The target is a PDZ domain-containing protein from Streptomyces.

Target sequence: MKRQTAVAPAPAPSTAPRTAPSAPVVTRLGVEVADDRRPGALVVAVHVPGPGSSAGLVRGDVLLSFGATRVDSAADLARAVARARPGDAVELTVRRRGGGHQQLTAVPGIVT

Starting binder sequence: SIFTLNISNFSEEQIEKMKEGFKENGTAYIKKNSKGEPVILYFKDKNGEFVPLEESISLEGLDFEPPAESMIVEIDGEEKEIPIRIIKII

The two are predicted to dock like this:
């Protein structure tokens, strides 16, 4: 017969509340966006180097989706990116100048 | 709300860039610099190209809470009302 023995319990630490570690970690895409007349997030600048640049975003693109999330505004994009996991590939749908839609793949990073 | 831009202390180069940018259907794209000051102004021309005016120009008195919806600027004796869009860095 074998017996498995439980590990001795560690003493409870005193109480320290689990406030998040201090430095705000913000998931980033490396772009500057604004609202425009059309639904979506208009790309007004792309930081180089950065996740947006590596994904092939260019100034003038209108982001319409971020993964499964529809993007109707710059604020929608900001919320979607904030919820994304850095390092995970995310598909983007953009309307590019000339009217065509394009799918891109971005890997969001972090702001330090 | 409407922000009135005073250009009396702008350089001739800055005024010329503003004339070019706001000629027709211009839109002012505004963000804060690293100090939180509203200092950067972009515009979109008739071809959809973004042209920065000046990265260090302070837009003293521009409201961000709530953000101004447009600005008025006098160019060549004529007032123009230009839409404002606030840039989010993402």
């Amino acid at each position: 017969m074998k017996r498995q023995t439980a590990v001795a319990p560690a003493p409870a630490p005193s109480t320290a509340p689990r406030t998040a570690p201090s430095a705000p970690v913000v998931t980033r895409l490396g772009v500057e966006v604004a609202d425009d007349r059309r639904p979506g997030a208009l790309v007004v600048a792309v930081h180089v180097p950065g996740p947006g640049s590596s994904a092939g975003l260019v100034r003038g693109d209108v982001l319409l989706s971020f993964g499964a999330t529809r993007v109707d505004s710059a604020a929608d994009l900001a919320r979607a990116v904030a919820r994304a996991r850095p390092g995970d590939a995310v598909e983007l749908t953009v309307r590019r100048r000339g009217g065509g839609h394009q799918q891109l793949t971005a890997v969001p990073g972090i702001v330090t | 709300s409407i922000f009135t831009l005073n250009i009396s202390n702008f350089s001739e180069e800055q005024i010329e860039k503003m004339k070019e940018g706001f000629k027709e259907n211009g839109t002012a794209y505004i963000k804060k610099n690293s100090k939180g000051e509203p200092v950067i102004l972009y515009f979109k021309d008739k071809n959809g190209e973004f042209v920065p005016l000046e990265e260090s120009i302070s837009l003293e008195g521009l409201d961000f809470e709530p953000p101004a919806e447009s600005m008025i600027v006098e160019i060549d004796g004529e007032e123009k009302e230009i839409p404002i869009r606030i840039i989010k860095i993402i």

All structures and binding outcomes here are computed predictions, not measurements.

## Mutant 1

With L5S, E60D, I87F and I89R, predicted affinity falls far below that of the start, our first working design. Originally, binder Ile87 rests against the target's Glu32 and Val44, Ile89 also meets Glu32, and Leu5 and Glu60 make no lasting contact. The mutant cannot be placed reliably, so the cause is unclear.

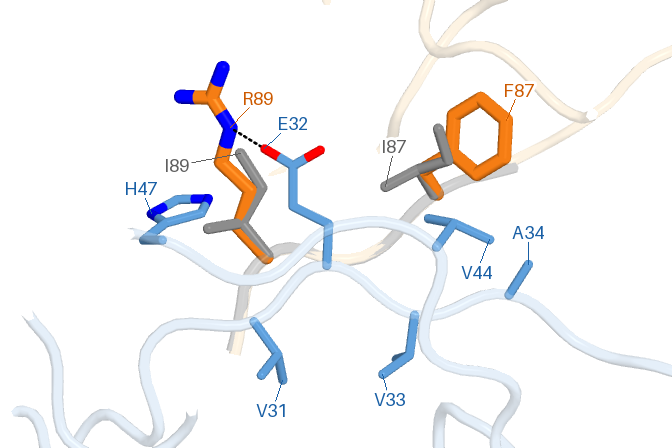
I89R and I87F near target Glu32 and Val44, with old side chains gray, new ones orange and target residues blue. Dashes in these pictures mark polar contacts in a single prediction; the description keeps to bonds found in a majority of the models.

## Mutant 2

Y29M, F50W, I87N and I90F together rank far worse. In the working design, the binder's last residue, Ile90, hydrogen-bonds through its backbone to target Leu29, Gly30 and Val31, and nestles among Val33, Leu77, Ala78 and Val81. Phenylalanine may overfill this hydrophobic pocket, but the mutant's pose is uncertain and Tyr29 and Phe50, which both cover target Leu42 and Val44, change too.

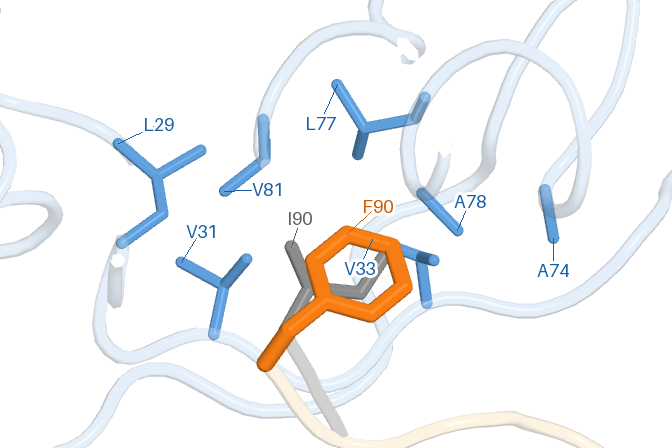
I90F among target Val33, Leu77, Ala78 and Val81.

## Mutant 3

Combining E49T, R85M, I87V and I89V is predicted to diminish binding greatly. Binder position 49 loses its salt bridge to target Arg97, and position 85 moves from target Asp35 to Ala34. Both valines keep their predecessors' partners, but the binder adopts a different pose.

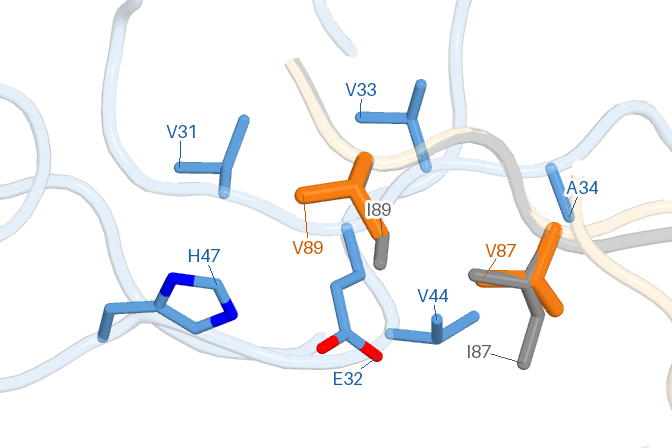
I87V and I89V near target Glu32 and Val44.

## Mutant 4

Predicted affinity is lower with K88Y and I89T, both in the binder's last strand. Tyr88 keeps the lysine's backbone hydrogen bond to target Val33 and its contact with Ala74, but loses Ala75; Thr89 still meets Glu32. The pose shifts, and binder Ile90 gains contact with Val31 while losing Val81 and its bond to Leu29, suggesting a poorer fit.

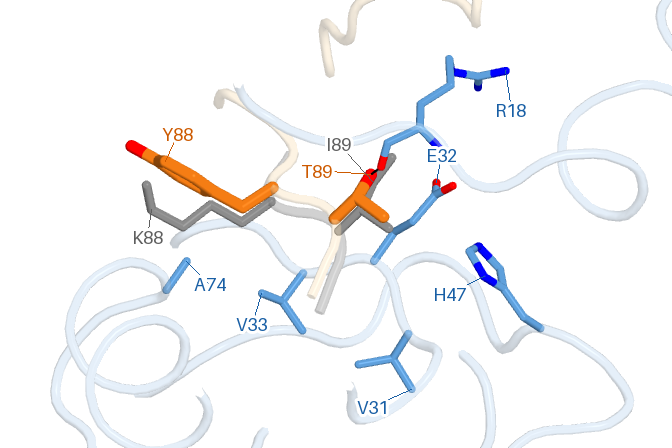
K88Y and I89T near target Glu32, Val33 and Ala74, with the old binder overlaid on the new pose.

## Mutant 5

Y42F with P52D is predicted to boost binding. Neither binder position previously had a lasting contact. Now Phe42, lacking tyrosine's hydroxyl, lies against the target's hydrophobic Val44, and Asp52 forms a salt bridge with target Arg59. Binder Phe50 trades Leu42 and Val44 for Gly60, while Lys44 picks up Leu42. Either substitution could be responsible, and both enter the working design.

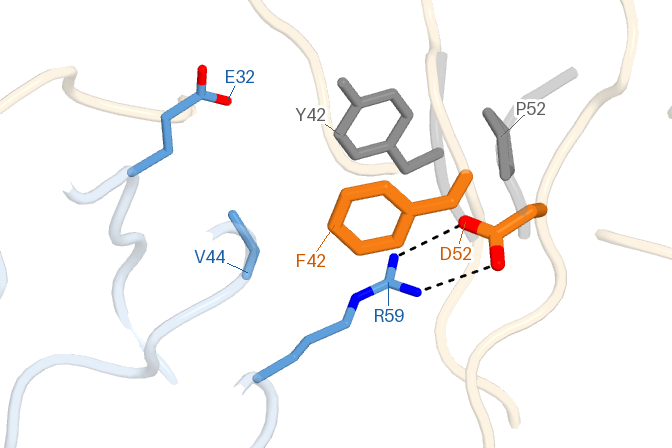
Y42F and P52D beside target Val44 and Arg59.

## Mutant 6

The mutant carrying Y29R, F50D, I87W and I90T ranks far lower, and its placement is unreliable. Threonine brings a hydroxyl to the target's hydrophobic pocket, and charges replace two aromatic rings at the interface. Any of these could be costly, as could the bulky Trp87.

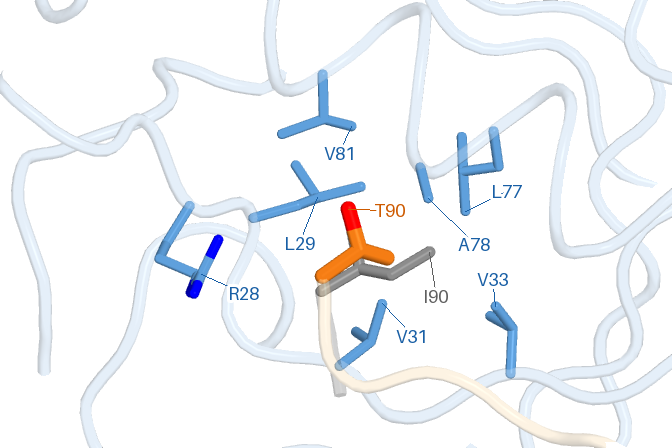
I90T among target Val33, Leu77 and Val81.

## Mutant 7

With Y29S and I87V, predicted affinity falls. Binder Tyr29 covers target Ala34 and Leu42, whereas the small serine only grazes Ala34. Val87 keeps the isoleucine's partners, so the missing ring is the likelier cause, although binder Ile89 also loses a backbone hydrogen bond to target Arg28.

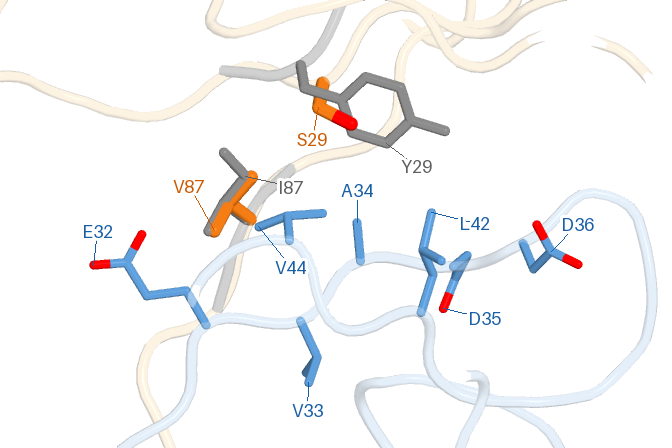
I87V and Y29S near target Ala34, Leu42 and Val44.

## Mutant 8

Y29F, F50P, R85K and I90L leave predicted affinity much lower. Binder positions 29, 50 and 85 disengage, and the salt bridges to target Asp36 and Arg59 vanish. Leu90 stays in the pocket but loses Val81 and the bond to Leu29. Proline may distort the strand at position 50, weakening the interface beyond the pocket.

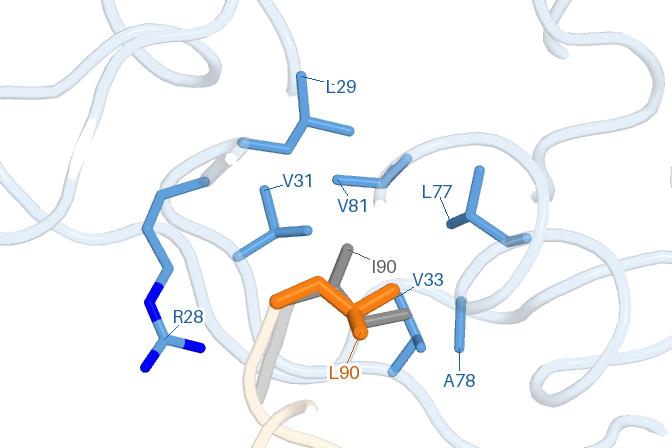
I90L among target Leu29, Leu77 and Val81.

## Mutant 9

Introducing K44E, D52N, I87M and K88M gives a far worse ranking and no dependable pose. Binder Lys44 normally pairs with target Asp36, so glutamate could turn attraction into repulsion. Asn52 also removes the charge facing target Arg59, but no substitution is isolated here.

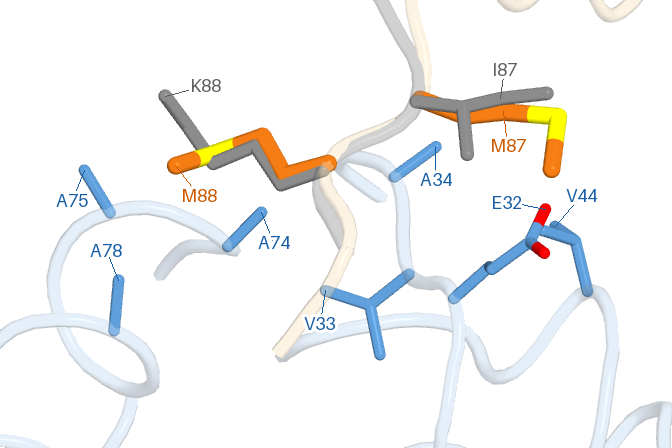
K88M and I87M near target Val33, Val44 and Ala74.

## Mutant 10

K31N plus F42W ranks lower. Binder Lys31 forms a salt bridge with target Glu32, which asparagine merely brushes. The larger Trp42 adds target Glu32 and Ala45 to its Val44 contact, but binder Lys44, Phe50 and Ile89 lose Leu42, Gly60 and Arg28, respectively. The bigger ring may gain surface at its neighbours' expense.

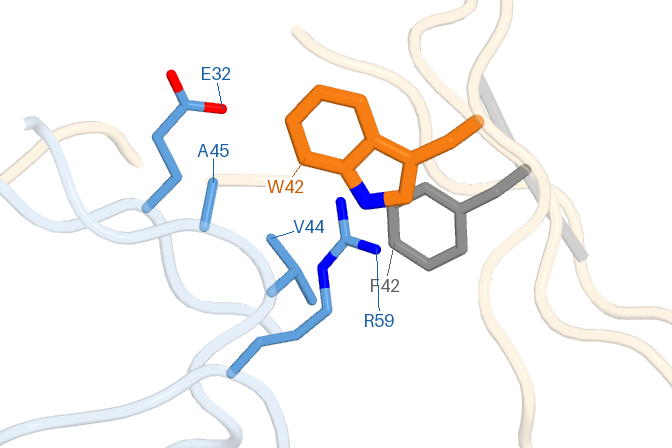
F42W beside target Glu32, Val44 and Ala45.

## Mutant 11

Predicted affinity drops sharply with I87Y and K88Q. Binder Tyr87 additionally reaches target Ala34, while Gln88 keeps its backbone bond but leaves the helix residues Ala74 and Ala75. The pose shifts, breaking the links from binder Lys31 to Glu32 and Ile89 to Arg28. Perhaps the ring is too bulky here.

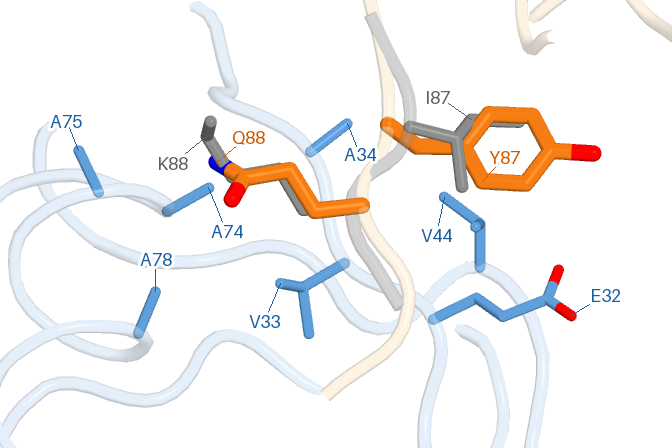
K88Q and I87Y near target Ala34, Ala74 and Ala75.

## Mutant 12

F42L and D52N leave predicted affinity essentially unchanged, and neither is kept. Binder Leu42 loses target Val44, and Asn52 only skims Arg59. Binder Phe50 returns to target Leu42 and Val44, which may compensate. The Arg59 salt bridge therefore appears dispensable in this setting.

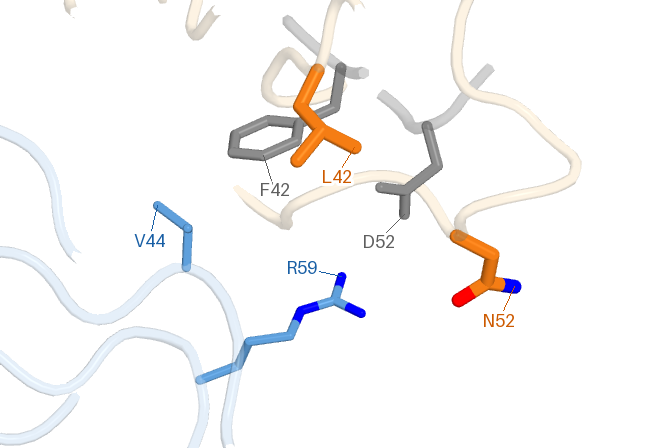
F42L and D52N beside target Val44 and Arg59.

## Mutant 13

The set F42Y, F50L, D52T and K88P ranks much worse, with an unresolved binding pose. Proline lacks an amide hydrogen, so at binder position 88 it could disrupt backbone pairing with target Val33. The loss of the Phe50 ring may also matter.

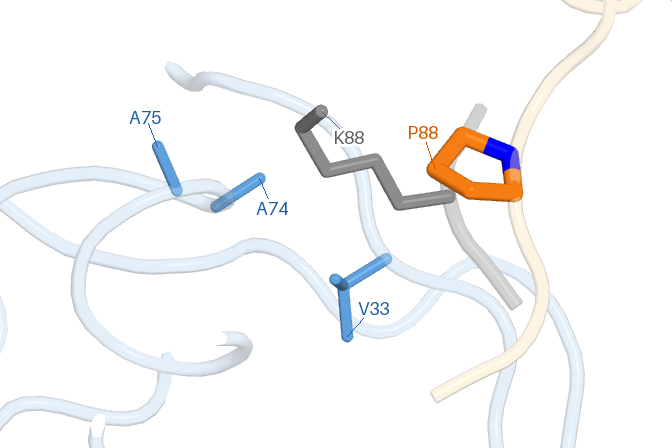
K88P near target Val33, Ala74 and Ala75.

## Mutant 14

F50V and I87M are predicted to diminish binding severely, and the model cannot settle on a pose. Valine may be too short to replace binder Phe50 against target Arg59 and Gly60, and flexible methionine may fit Glu32 and Val44 less snugly than isoleucine.

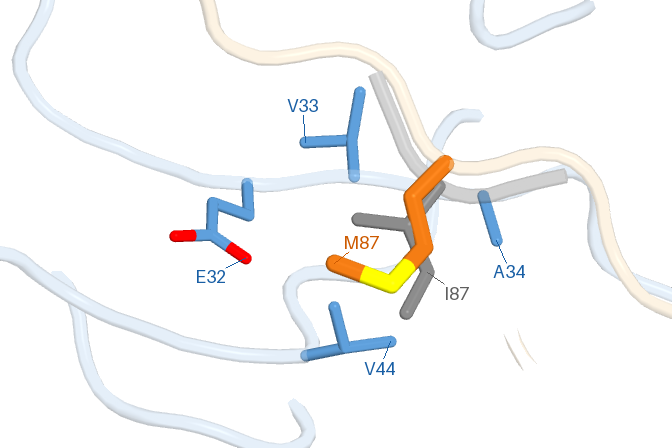
I87M near target Glu32 and Val44.

## Mutant 15

With K23E, K31N, L62E and I89D, predicted affinity rises, and all four join the working design. The contacts do not explain this. Binder loop positions 23 and 62 stay off the target, Asn31 gives up the salt bridge to target Glu32, and Asp89 places a like charge beside that glutamate, without the former bond to Arg28. K31N also appears in mutant 10, so it need not have caused that decline.

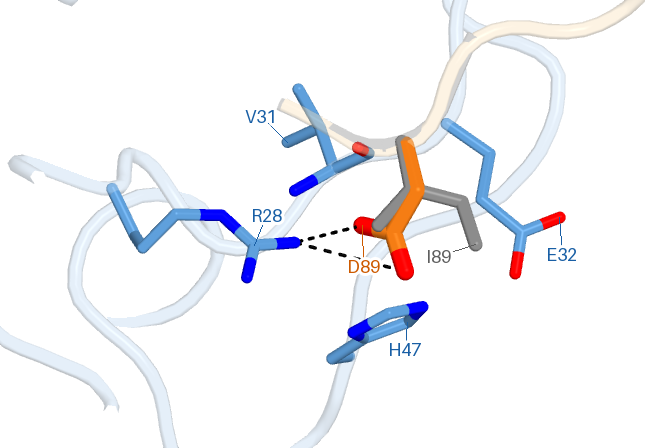
I89D near target Arg28 and Glu32.

## Mutant 16

T27E with K88V ranks about level with the working design, which stays as it is. Binder Glu27 gains a salt bridge to target Arg37. Val88 keeps the backbone bond to target Val33 and leans on that residue instead of Ala74 and Ala75, while binder Arg85 loses Asp35. Gains and losses may cancel.

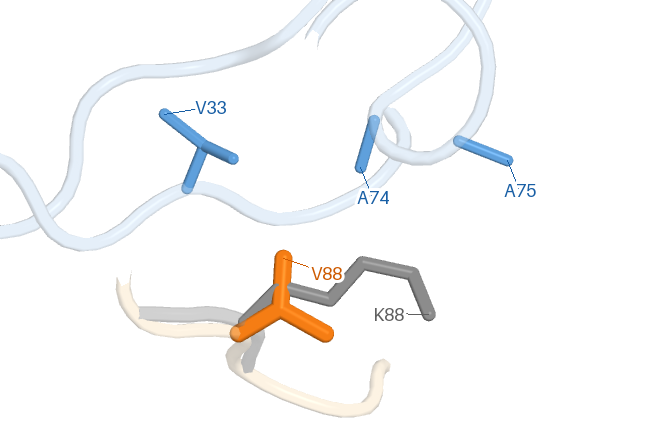
K88V near target Val33, Ala74 and Ala75.

## Mutant 17

F42M and I90V lower the predicted affinity. Both binder positions keep their partners, and only the contact between binder Phe50 and target Gly60 disappears. Valine, a carbon smaller than isoleucine, may fill the pocket less fully, or methionine may cover target Val44 less well.

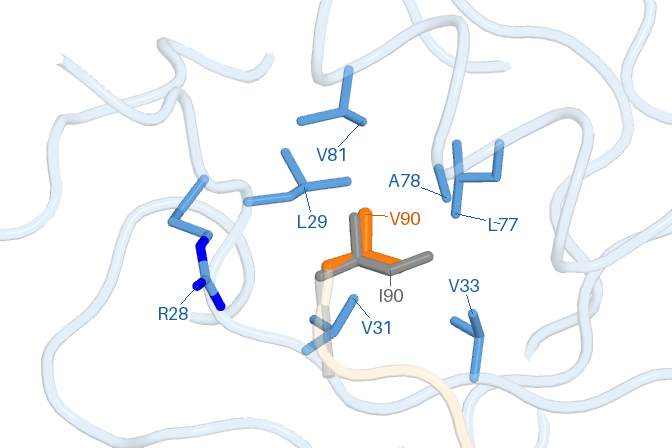
I90V among target Val33, Leu77 and Val81.

## Mutant 18

N31Y, R85I, K88F and D89I together rank far lower, in a different pose. Binder Phe88 adds target Ala78 to its helix contacts, but Ile85 loses Asp35, and Tyr31 and Ile89 make only glancing contacts. Removing the like charge beside target Glu32 brings no net benefit in this combination.

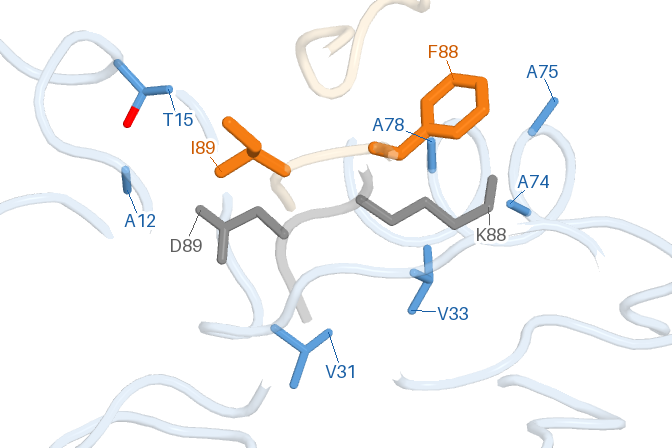
K88F and D89I near target Val31, Ala74 and Ala78, with the old binder overlaid on the new pose.

## Mutant 19

With F42E, K46Q, F50D and I87L, predicted affinity is far lower and the pose is undetermined. Binder Lys46 has no lasting target contact to lose. More plausibly, the acids are poor replacements for rings, especially against the target's nonpolar Val44, though Leu87 may contribute.

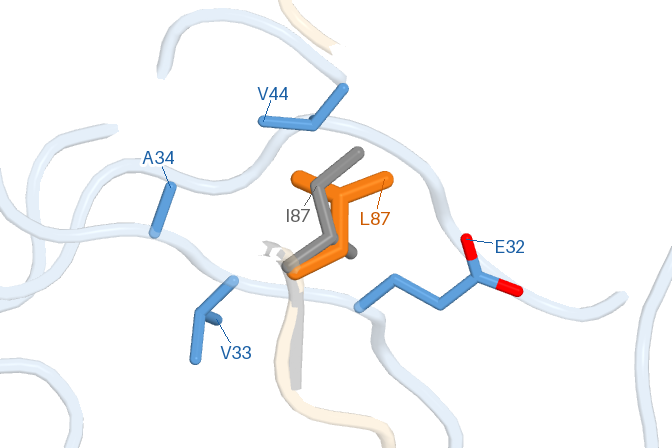
I87L near target Glu32 and Val44.

## What the target favors

The best design overall is mutant 15, carrying K23E, K31N, Y42F, P52D, L62E and I89D. It ranks far better than the start, with a confidently predicted interface.

Final sequence: SIFTLNISNFSEEQIEKMKEGFEENGTAYINKNSKGEPVILFFKDKNGEFVDLEESISLEGEDFEPPAESMIVEIDGEEKEIPIRIIKDI

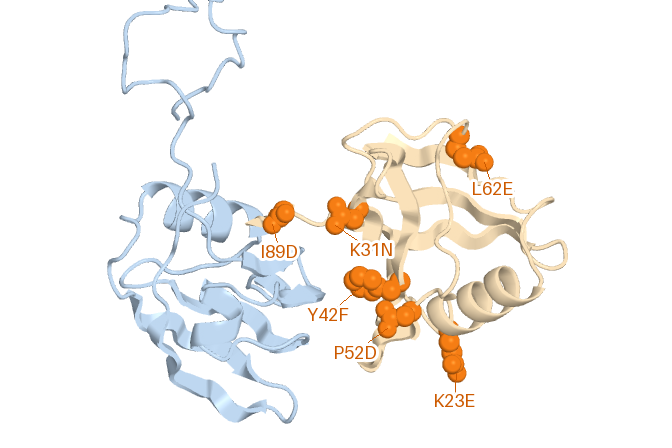
The final complex, with the target pale blue, the binder pale orange and side chains that differ from the start as orange spheres.

The predictions favor a terminal binder strand whose backbone pairs with the target at positions 88 and 90, with Ile90 in the pocket of target Val33, Leu77, Ala78 and Val81. Just before it, they favor Ile87 over target Glu32 and Val44. Every mutant altering either isoleucine ranks lower, though always alongside other substitutions. Position 88 accepts lysine or, with T27E, valine, and position 89 need not be hydrophobic.

Beyond that strand, the predictions favor aromatic binder residues: Tyr29 on target Ala34 and Leu42, Phe50 on Arg59 and Gly60, and, less strictly, Phe42 on Val44. Binder Lys44, Glu49 and Asp52 complement target Asp36, Arg97 and Arg59, and Arg85 rests against Asp35, although the Arg59 salt bridge seems optional. They argue against proline in the contacting strands, small or charged replacements for the rings, reversing the charge at 44, and bulky aromatics at 87, 88 or 90.